# Shaping an antibody Fv against a NifU domain

The surface covered by the binder was largely helical, with acidic side chains set among small polar and hydrophobic ones. It belonged to the nitrogen-fixing NifU domain-containing protein of Porphyromonas. All structures and binding outcomes described here were computed, and none was measured in the laboratory.

Target sequence: MTDLSSRVDEITTIISSYVRPQLQAHGGDIALLRVAGEQVFVKVSGSCQACPSLSSTIREVVQETLRGELGLPTLMVTVDDSVSDELIAEALRIIRK

Starting Fv: VH: EVQLVESGGGLVQPGGSLRLSCAASGYTSSSSIVHWVRQAPGKGLEWIGGIIPKFGSTIFSPKFKGRFTISADTSKNTAYLQMNSLRAEDTAVYYCARDSFRLGGAYWGQGTLVTVSS VL: DIQMTQSPSSLSASVGDRVTITCRASSSVSTILVHWYQQKPGKAPKLLIYSNTKLVSGVPSRFSGSRSGTDFTLTISSLQPEDFATYYCQQIYDYFTFGQGTKVEIK

Modelled complex:
Amino acid sequence: MTDLSSRVDEITTIISSYVRPQLQAHGGDIALLRVAGEQVFVKVSGSCQACPSLSSTIREVVQETLRGELGLPTLMVTVDDSVSDELIAEALRIIRK
Amino acid sequence: EVQLVESGGGLVQPGGSLRLSCAASGYTSSSSIVHWVRQAPGKGLEWIGGIIPKFGSTIFSPKFKGRFTISADTSKNTAYLQMNSLRAEDTAVYYCARDSFRLGGAYWGQGTLVTVSS
Amino acid sequence: DIQMTQSPSSLSASVGDRVTITCRASSSVSTILVHWYQQKPGKAPKLLIYSNTKLVSGVPSRFSGSRSGTDFTLTISSLQPEDFATYYCQQIYDYFTFGQGTKVEIK
Repeated sequence: MTDLSSRVDEITTIISSYVRPQLQAHGGDIALLRVAGEQVFVKVSGSCQACPSLSSTIREVVQETLRGELGLPTLMVTVDDSVSDELIAEALRIIRK
Repeated sequence: EVQLVESGGGLVQPGGSLRLSCAASGYTSSSSIVHWVRQAPGKGLEWIGGIIPKFGSTIFSPKFKGRFTISADTSKNTAYLQMNSLRAEDTAVYYCARDSFRLGGAYWGQGTLVTVSS
Repeated sequence: DIQMTQSPSSLSASVGDRVTITCRASSSVSTILVHWYQQKPGKAPKLLIYSNTKLVSGVPSRFSGSRSGTDFTLTISSLQPEDFATYYCQQIYDYFTFGQGTKVEIK
């Protein structure tokens, strides 16, 4: 079992510093939902689910950035569209505490 | 082993422009951010911005947005800092760096000096 | 964005002293991570501690990092002659902001 649960702070920080500014420039946002095994689950919100200024999908950008920054080439990212924007806002409040 | 080398520094007059290069050798990930950091003589470190070369996506300190741009050429393993409308207070040593959460540390170049003087 | 207020701006110490340097974040976000750098004159910064507490391979164990609330601390347990340098914190959660630096000088 991979120990991604011990790296949640690093994953959150990479998403916040490296990915969120890209999306916020186009009216979008991203939040970490959970990690499980080598899987990272995120929600992309707002108008930038397939941001036209990027040459790759948001899932691919997040996945390759996390793989590169953490040195974990088998890390997988899933974009979870089933989570409401209200739950995303609650998750962001929890992270900020 | 990874090595970063900055180049393109020199003397420039106020209002001028200059492009700095950060060439990497050794194995590097194009999905990892390349940072630009400067240090004025006798002063502290100041983060300018960064780029993820594979995606061309940039992130800037709010202070530097507008006058400076960052680009990369993945085929040359090189990042660039374009500085426009230069002022005397932009005189500094400019570094490129790659931070890493990987257990291998961070990589910094030795810096290139930019002097803005009439 | 997150401001990092580093203190003290300078200190004088003797070989063997315990040295503590603090950066205070302007935000209480629990996931803030801080890197600590050492810089000697004319040289590029050298990473000592990453992600608040993790020691870079090859860095002596007299260096340690910790967090309490919004205060992030670098400690040198017994100062050595090669440790006289300037030290910087850098938060990496919201942009990549450096503290102002702490110059550690020989007494």

Binder residues are labelled HC (heavy chain) or LC (light chain) and numbered sequentially along each chain; all other residues belong to the target. At the start, the HC lay mainly against Tyr18, Gln22 and the stretch from Val61 to Gly71, while the LC covered Asp9 to Tyr18. Each mutant was made from, and compared with, the running best.

## 1. HC Phe55Tyr + LC Ser27Leu

With HC Phe55Tyr + LC Ser27Leu, the predicted complex weakened sharply. HC Phe55, in CDR-H2, had rested against Ser56, Val61 and Glu64, whereas LC Ser27 only grazed Arg96. The mutant could not be placed reliably on the target. An added hydroxyl may have been hard to accommodate beside Val61, but the two mutations were not separated. The starting design remained the running best.

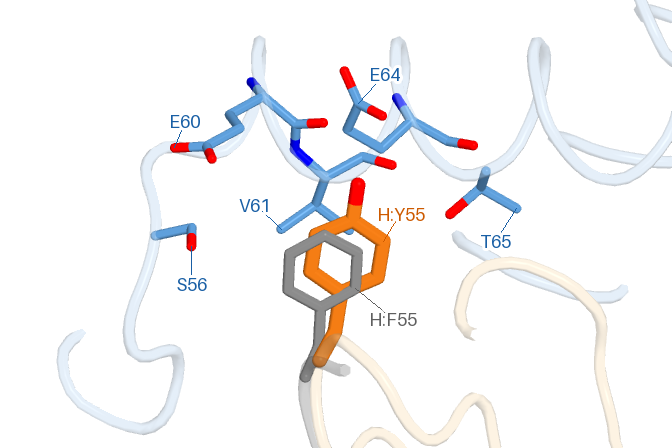
HC Phe55Tyr laid onto the earlier pose near Ser56, Val61 and Glu64, with the old side chain gray, the new one orange and target residues blue. Dashes in these pictures mark polar contacts in a single prediction; the text counts only contacts that most of the models share.

## 2. HC Asp99Asn

For HC Asp99Asn, the prediction was enhanced binding. The aspartate, in CDR-H3, had only brushed Glu69, and the asparagine made no lasting contact. HC Phe101 gained Tyr18 but lost Leu70 and a backbone hydrogen bond to Glu69, and HC Arg102 also lost Leu70. These exchanges did not explain the gain, which plausibly came from removing a negative charge near an acidic surface. The mutation was carried forward.

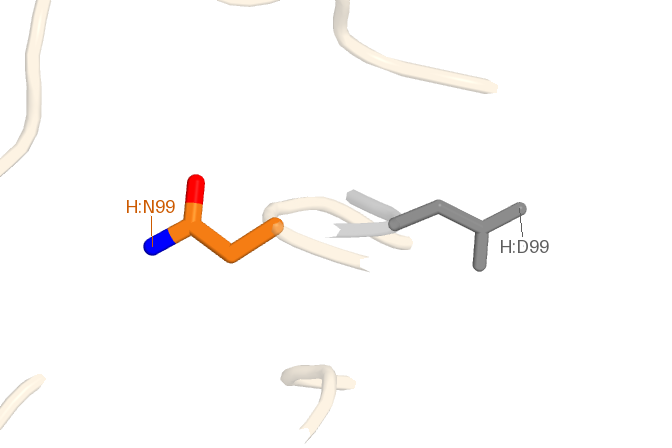
HC Asp99Asn, with no target residue close enough to be drawn.

## 3. HC Lys54Tyr + HC Ile59Phe

HC Lys54Tyr + HC Ile59Phe, placed in the running best, shifted predicted binding very unfavorably. HC Lys54 had lain at the edge of Glu64, and HC Ile59 against Tyr18 and Pro21. No dependable pose emerged. Either losing a positive charge near the glutamate or crowding CDR-H2 with rings could have been responsible, and the pair was discarded.

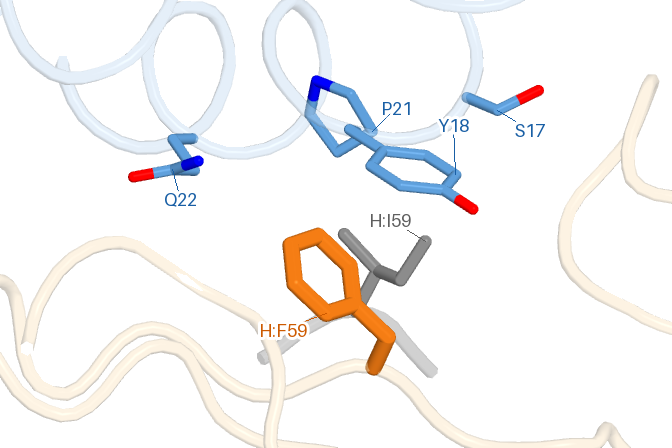
HC Ile59Phe beside Ser17, Tyr18, Pro21 and Gln22.

## 4. HC Phe101Asp

HC Phe101Asp was predicted to weaken binding. The phenylalanine had reached from CDR-H3 to Glu10, Ile14, Tyr18 and Glu69, and its backbone had hydrogen-bonded to Arg7. Aspartate merely skimmed Gly71. New hydrogen bonds from HC Ser32 to Gly68 and HC Asn99 to Glu69 evidently did not compensate. A short acid was probably ill suited to a hydrophobic patch flanked by glutamates, and phenylalanine stayed.

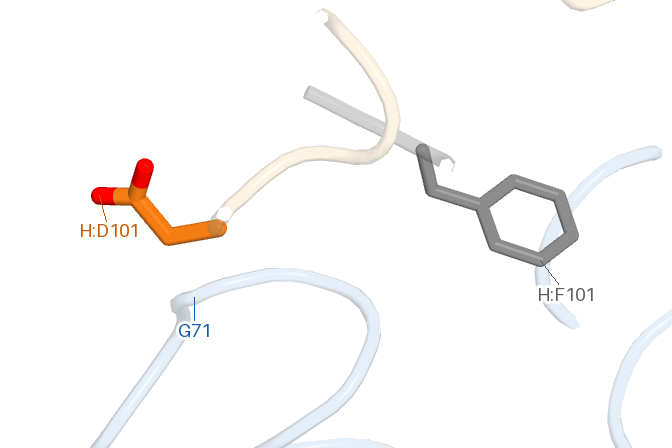
HC Phe101Asp near Gly71, with the old binder laid onto the new pose.

## 5. HC Ser32Tyr + LC Lys54Asn

HC Ser32Tyr + LC Lys54Asn gave what was probably a much worse binder. The tyrosine kept the serine's contact with Gly68 and added Glu69. In CDR-L2, however, asparagine gave up the lysine's salt bridge to Glu10, while HC Phe101 lost its hold on Arg7 and Tyr18. The salt bridge may have been worth more than relief from repulsion by nearby Arg7, although the tyrosine could also have been at fault. Neither mutation was kept.

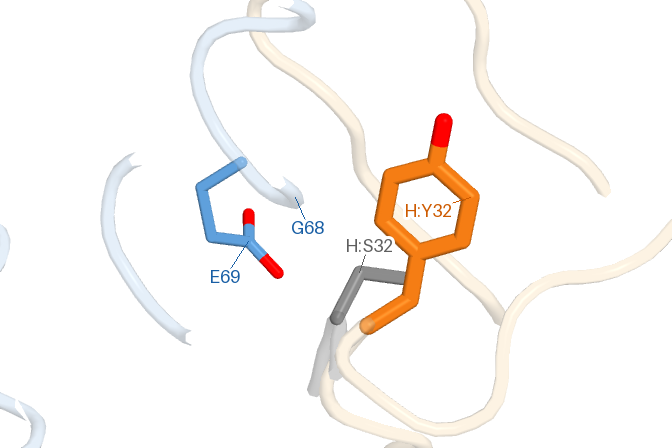
HC Ser32Tyr beside Gly68 and Glu69.

## 6. HC Ser31Leu

Owing to HC Ser31Leu, the modelled complex became far weaker. The serine, in CDR-H1, had sat against Glu64; with leucine, the binder found no convincing placement. A bulky nonpolar group presumably fitted poorly where a small hydroxyl had faced a carboxylate. Serine was retained.

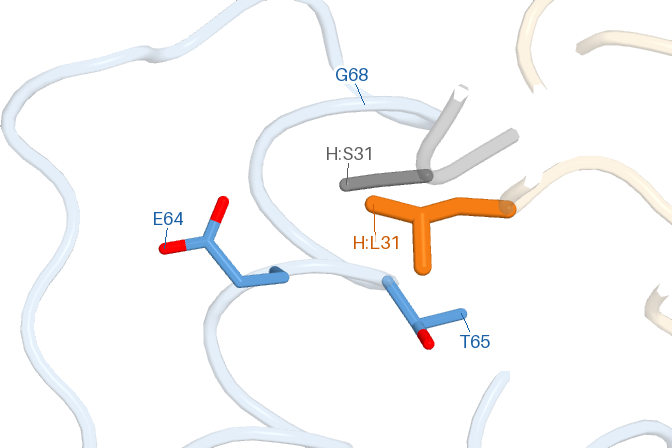
HC Ser31Leu near Glu64, Thr65 and Gly68.

## 7. HC Ser57Arg

The prediction for HC Ser57Arg was greatly reduced binding. Serine had made glancing contact with Gln22, whereas arginine leaned on Val61. Farther away, HC Phe101 lost Arg7 and Tyr18, and LC Tyr93 lost its backbone hydrogen bond to Ser17. The long side chain may have disturbed the seating of both chains, so a positive charge was no guarantee of success on this acidic target. The mutant was set aside.

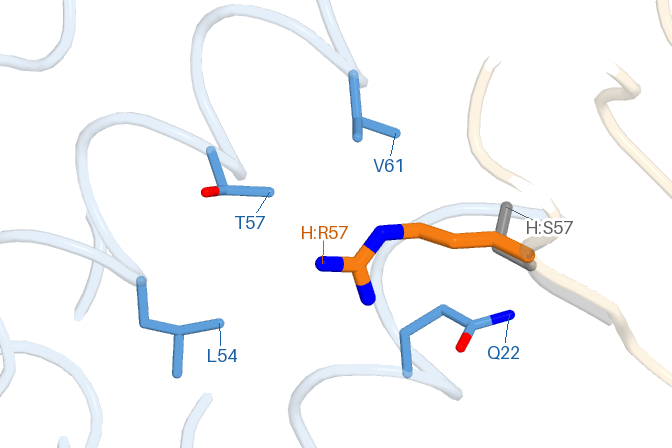
HC Ser57Arg among Gln22, Leu54, Thr57 and Val61.

## 8. HC Ser31Gly + LC Ser51Asp

Introducing HC Ser31Gly + LC Ser51Asp moved predicted binding steeply downward. HC Ser31 had touched Glu64 and LC Ser51 had hydrogen-bonded to Glu10, but the mutant's position was too uncertain to assign contacts. Glycine removed one side chain facing a glutamate, and aspartate brought a like charge toward the other. Either might have done the damage, and both serines stayed.

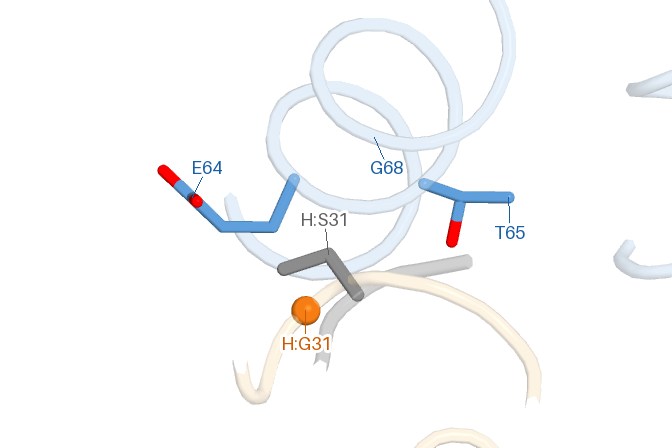
HC Ser31Gly near Glu64, Thr65 and Gly68.

## 9. HC Ile33Trp + HC Phe55Leu

In the calculations, HC Ile33Trp + HC Phe55Leu strengthened binding. Isoleucine had contacted Tyr18 and, through its backbone, Glu69. Tryptophan kept Tyr18 and both packed against and hydrogen-bonded to Thr65. Leucine covered Glu60, Val61 and Glu64, as phenylalanine had. Around Glu64, HC Ser31 gained a hydrogen bond and HC Ile52 and HC Lys54 gained packing, although HC Phe101 lost Arg7 and Tyr18, and LC Leu33 lost Asp9.

The indole seemed well suited to bridging the two helices, but its contribution was not isolated from that of the leucine. Both mutations entered the running best.

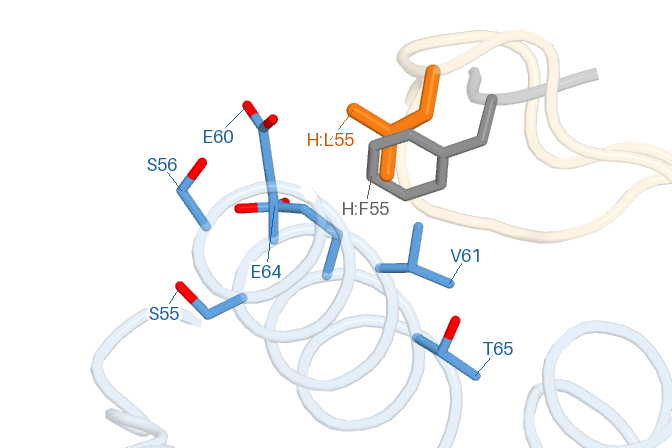
HC Phe55Leu beside Ser56, Glu60, Val61 and Glu64.

## 10. HC Ile59Gln + LC Tyr93Asp

HC Ile59Gln + LC Tyr93Asp was judged a probable loss in binding. Glutamine touched Pro21 where isoleucine had touched Tyr18. In CDR-L3, aspartate kept only Thr13, surrendering the tyrosine's packing on Ser16 and its backbone hydrogen bonds to Ser16 and Ser17. The binder shifted, breaking the hydrogen bonds from HC Trp33 to Thr65 and HC Ser31 to Glu64. Reduced nonpolar cover at either site could have loosened the pose, and the pair was dropped.

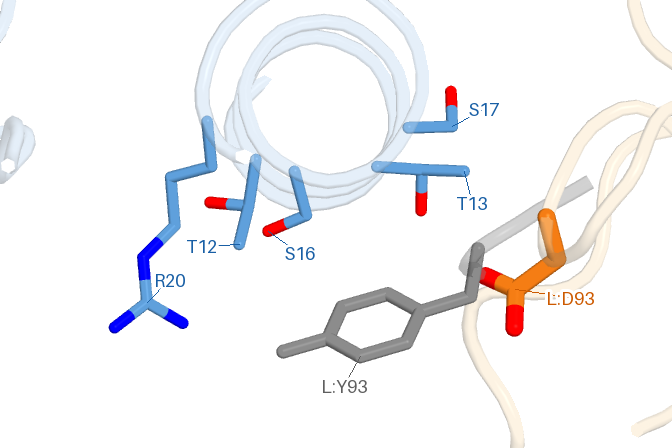
LC Tyr93Asp near Thr13, Ser16, Ser17 and Arg20.

## 11. HC Trp33Tyr

With HC Trp33Tyr, the computed complex weakened greatly. Tyrosine abandoned Thr65 and hydrogen-bonded instead to Gln22 and the backbone of Tyr18. The pose moved, so that HC His35 lost Tyr18 and HC Ser31 lost its hydrogen bond to Glu64. Aromatic character alone was thus insufficient; the shape of the indole and the placement of its donor probably mattered. Tryptophan remained.

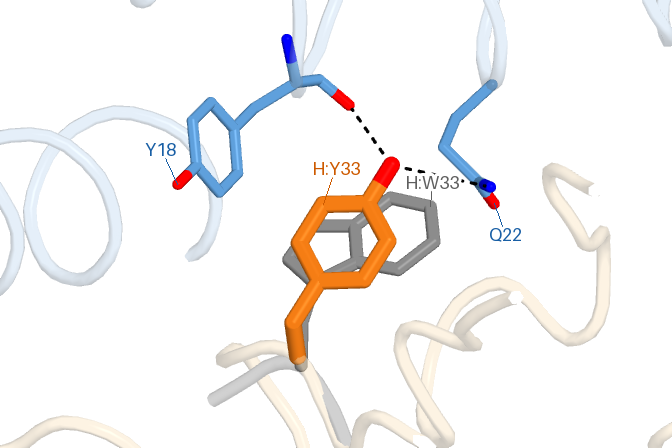
HC Trp33Tyr with Tyr18 and Gln22, the old binder laid onto the new pose.

## 12. HC Arg102Pro

For HC Arg102Pro, the forecast was essentially unchanged binding. Arginine had lain against Leu70 and shared a backbone hydrogen bond with Glu69, whereas proline made no persistent contact. Those interactions apparently contributed little, or a stiffer CDR-H3 offset their loss. The running best kept arginine.

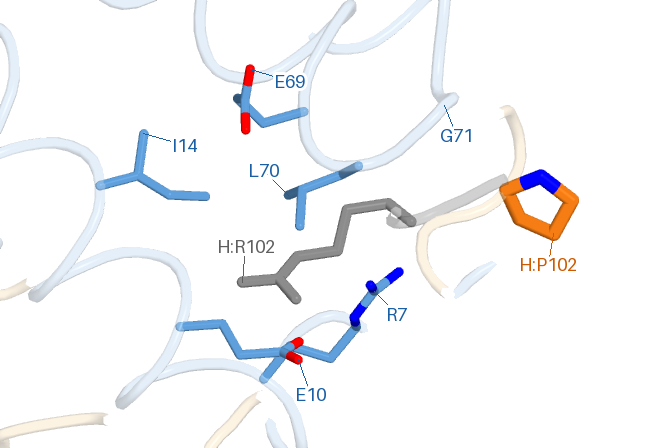
HC Arg102Pro near Glu69, Leu70 and Gly71.

## 13. HC Phe101Tyr

HC Phe101Tyr, placed in the running best, left predicted binding about where it was. Phenylalanine had by now been packing against Glu69; tyrosine lay against Glu10, Thr13 and Ile14, and HC Arg102 lost its backbone bond to Glu69. Taken with the aspartate mutant, this suggested that the site favored a ring but tolerated more than one placement. Phenylalanine was retained.

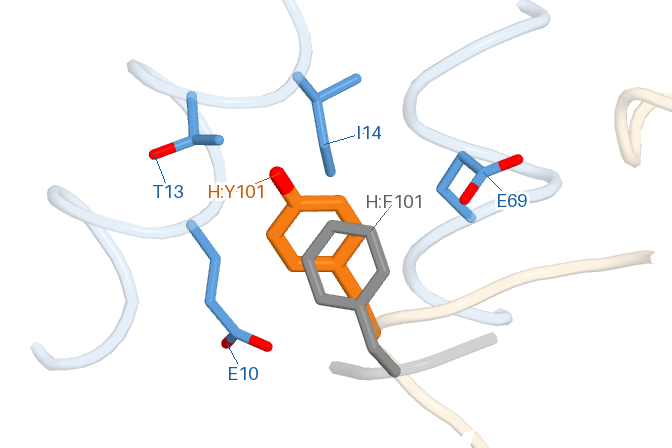
HC Phe101Tyr with Glu10, Thr13, Ile14 and Glu69, the old binder laid onto the new pose.

## 14. HC Ser57Asn

HC Ser57Asn was predicted to strengthen binding. Serine had only just reached Gln22 and Val61, but asparagine packed against Gln22 and hydrogen-bonded to it. HC Ile59 also gained Gln22, HC Phe101 regained Leu70, and HC Trp33 formed a backbone hydrogen bond to Glu69. A neutral amide appeared long enough to pair with the glutamine without the disruption seen with arginine. The mutation was carried forward.

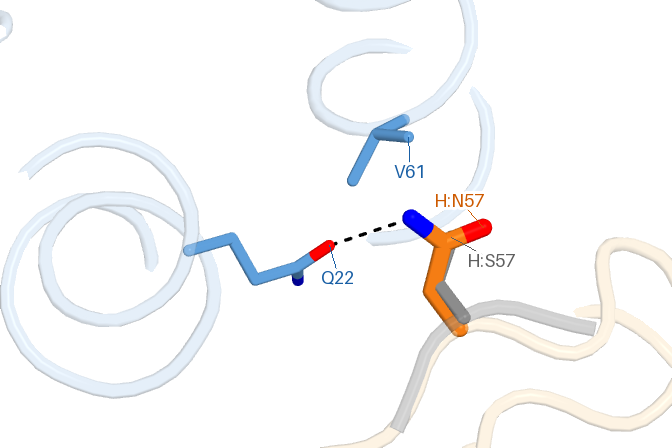
HC Ser57Asn beside Gln22 and Val61.

## 15. HC Ser100Leu

HC Ser100Leu was probably a neutral change. Both side chains made only marginal contact with Glu69. The neighboring HC Phe101 gained Tyr18 while losing Glu10, Leu70 and its backbone bond to Glu69. The extra bulk seemed to rearrange CDR-H3 without net benefit, and serine stayed.

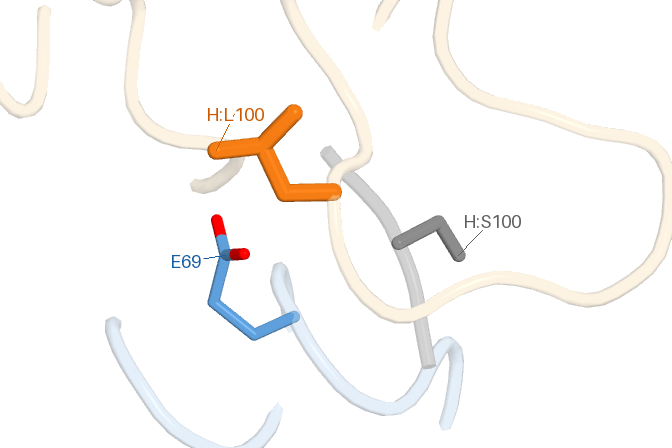
HC Ser100Leu near Glu69.

## 16. HC Ile52Thr

Owing to HC Ile52Thr, the predicted complex weakened. Isoleucine had packed against Glu64, and the smaller, more polar threonine held no consistent contact. Covering the glutamate's methylene groups likely counted for more here than offering a hydroxyl. Isoleucine was kept.

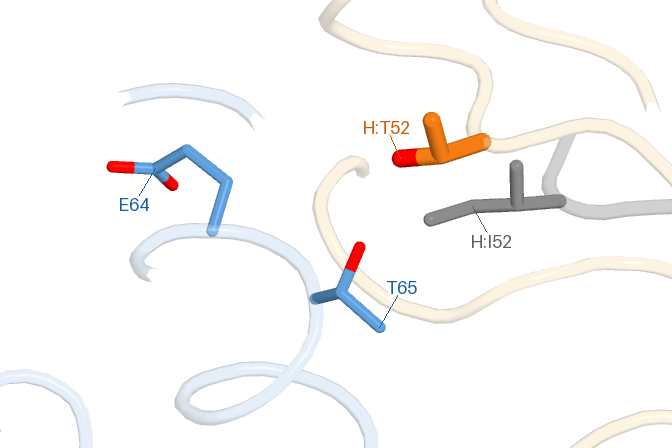
HC Ile52Thr near Glu64 and Thr65.

## 17. HC His35Trp

The prediction for HC His35Trp was severely reduced binding. Histidine and tryptophan each packed against Tyr18 and hydrogen-bonded to it, so the contacts did not account for the decline. The larger ring may have strained the binder at the base of CDR-H1. Histidine remained.

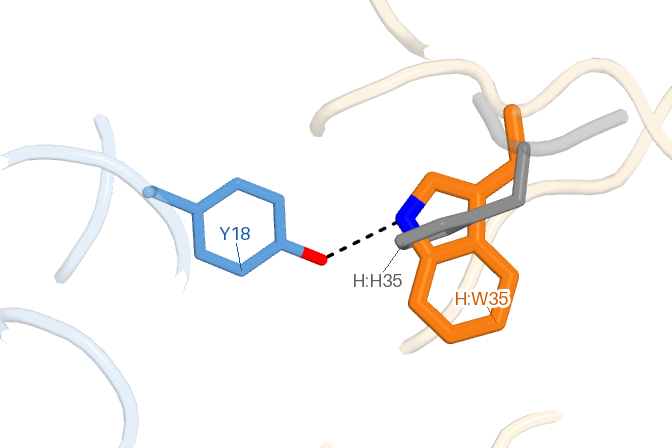
HC His35Trp beside Tyr18.

## The resulting design

The best design overall was mutant 14, carrying HC Ile33Trp + HC Phe55Leu + HC Ser57Asn + HC Asp99Asn. It was predicted to bind far better than the starting Fv, with a confidently modelled interface.

Final Fv: VH: EVQLVESGGGLVQPGGSLRLSCAASGYTSSSSWVHWVRQAPGKGLEWIGGIIPKLGNTIFSPKFKGRFTISADTSKNTAYLQMNSLRAEDTAVYYCARNSFRLGGAYWGQGTLVTVSS VL: DIQMTQSPSSLSASVGDRVTITCRASSSVSTILVHWYQQKPGKAPKLLIYSNTKLVSGVPSRFSGSRSGTDFTLTISSLQPEDFATYYCQQIYDYFTFGQGTKVEIK

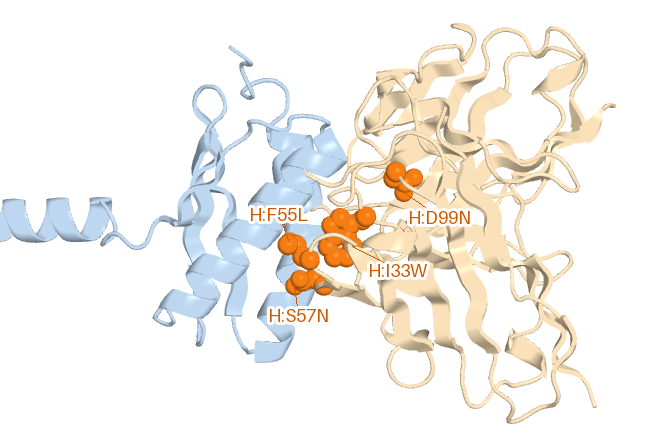
The whole final complex, with the target pale blue, the binder pale orange and side chains that differ from the start as orange spheres.

## What the target wanted from a binder

The predictions favored a close fit around Tyr18, with HC Trp33 bridging to Thr65, a compact HC His35 supplying a hydrogen bond, and an aliphatic HC Ile59 alongside. Gln22 was best met by a short neutral amide at HC 57. Glu64 was enclosed by a small hydroxyl at HC 31, a lysine forming a salt bridge at HC 54, and nonpolar side chains at HC 52 and HC 55. HC 101 called for an aromatic ring and HC 99 for an amide over an acid, while HC 100 and HC 102 each tolerated a substitution.

The LC kept serine and lysine at positions 51 and 54 facing Glu10, and tyrosine at 93 over Thr13 and Ser16, although these were tested only in paired mutations.

The predictions disfavored acids in CDR-H3 at HC 99 and HC 101, tyrosine at HC 33, threonine at HC 52, and oversized side chains at HC 31, HC 35 and HC 57.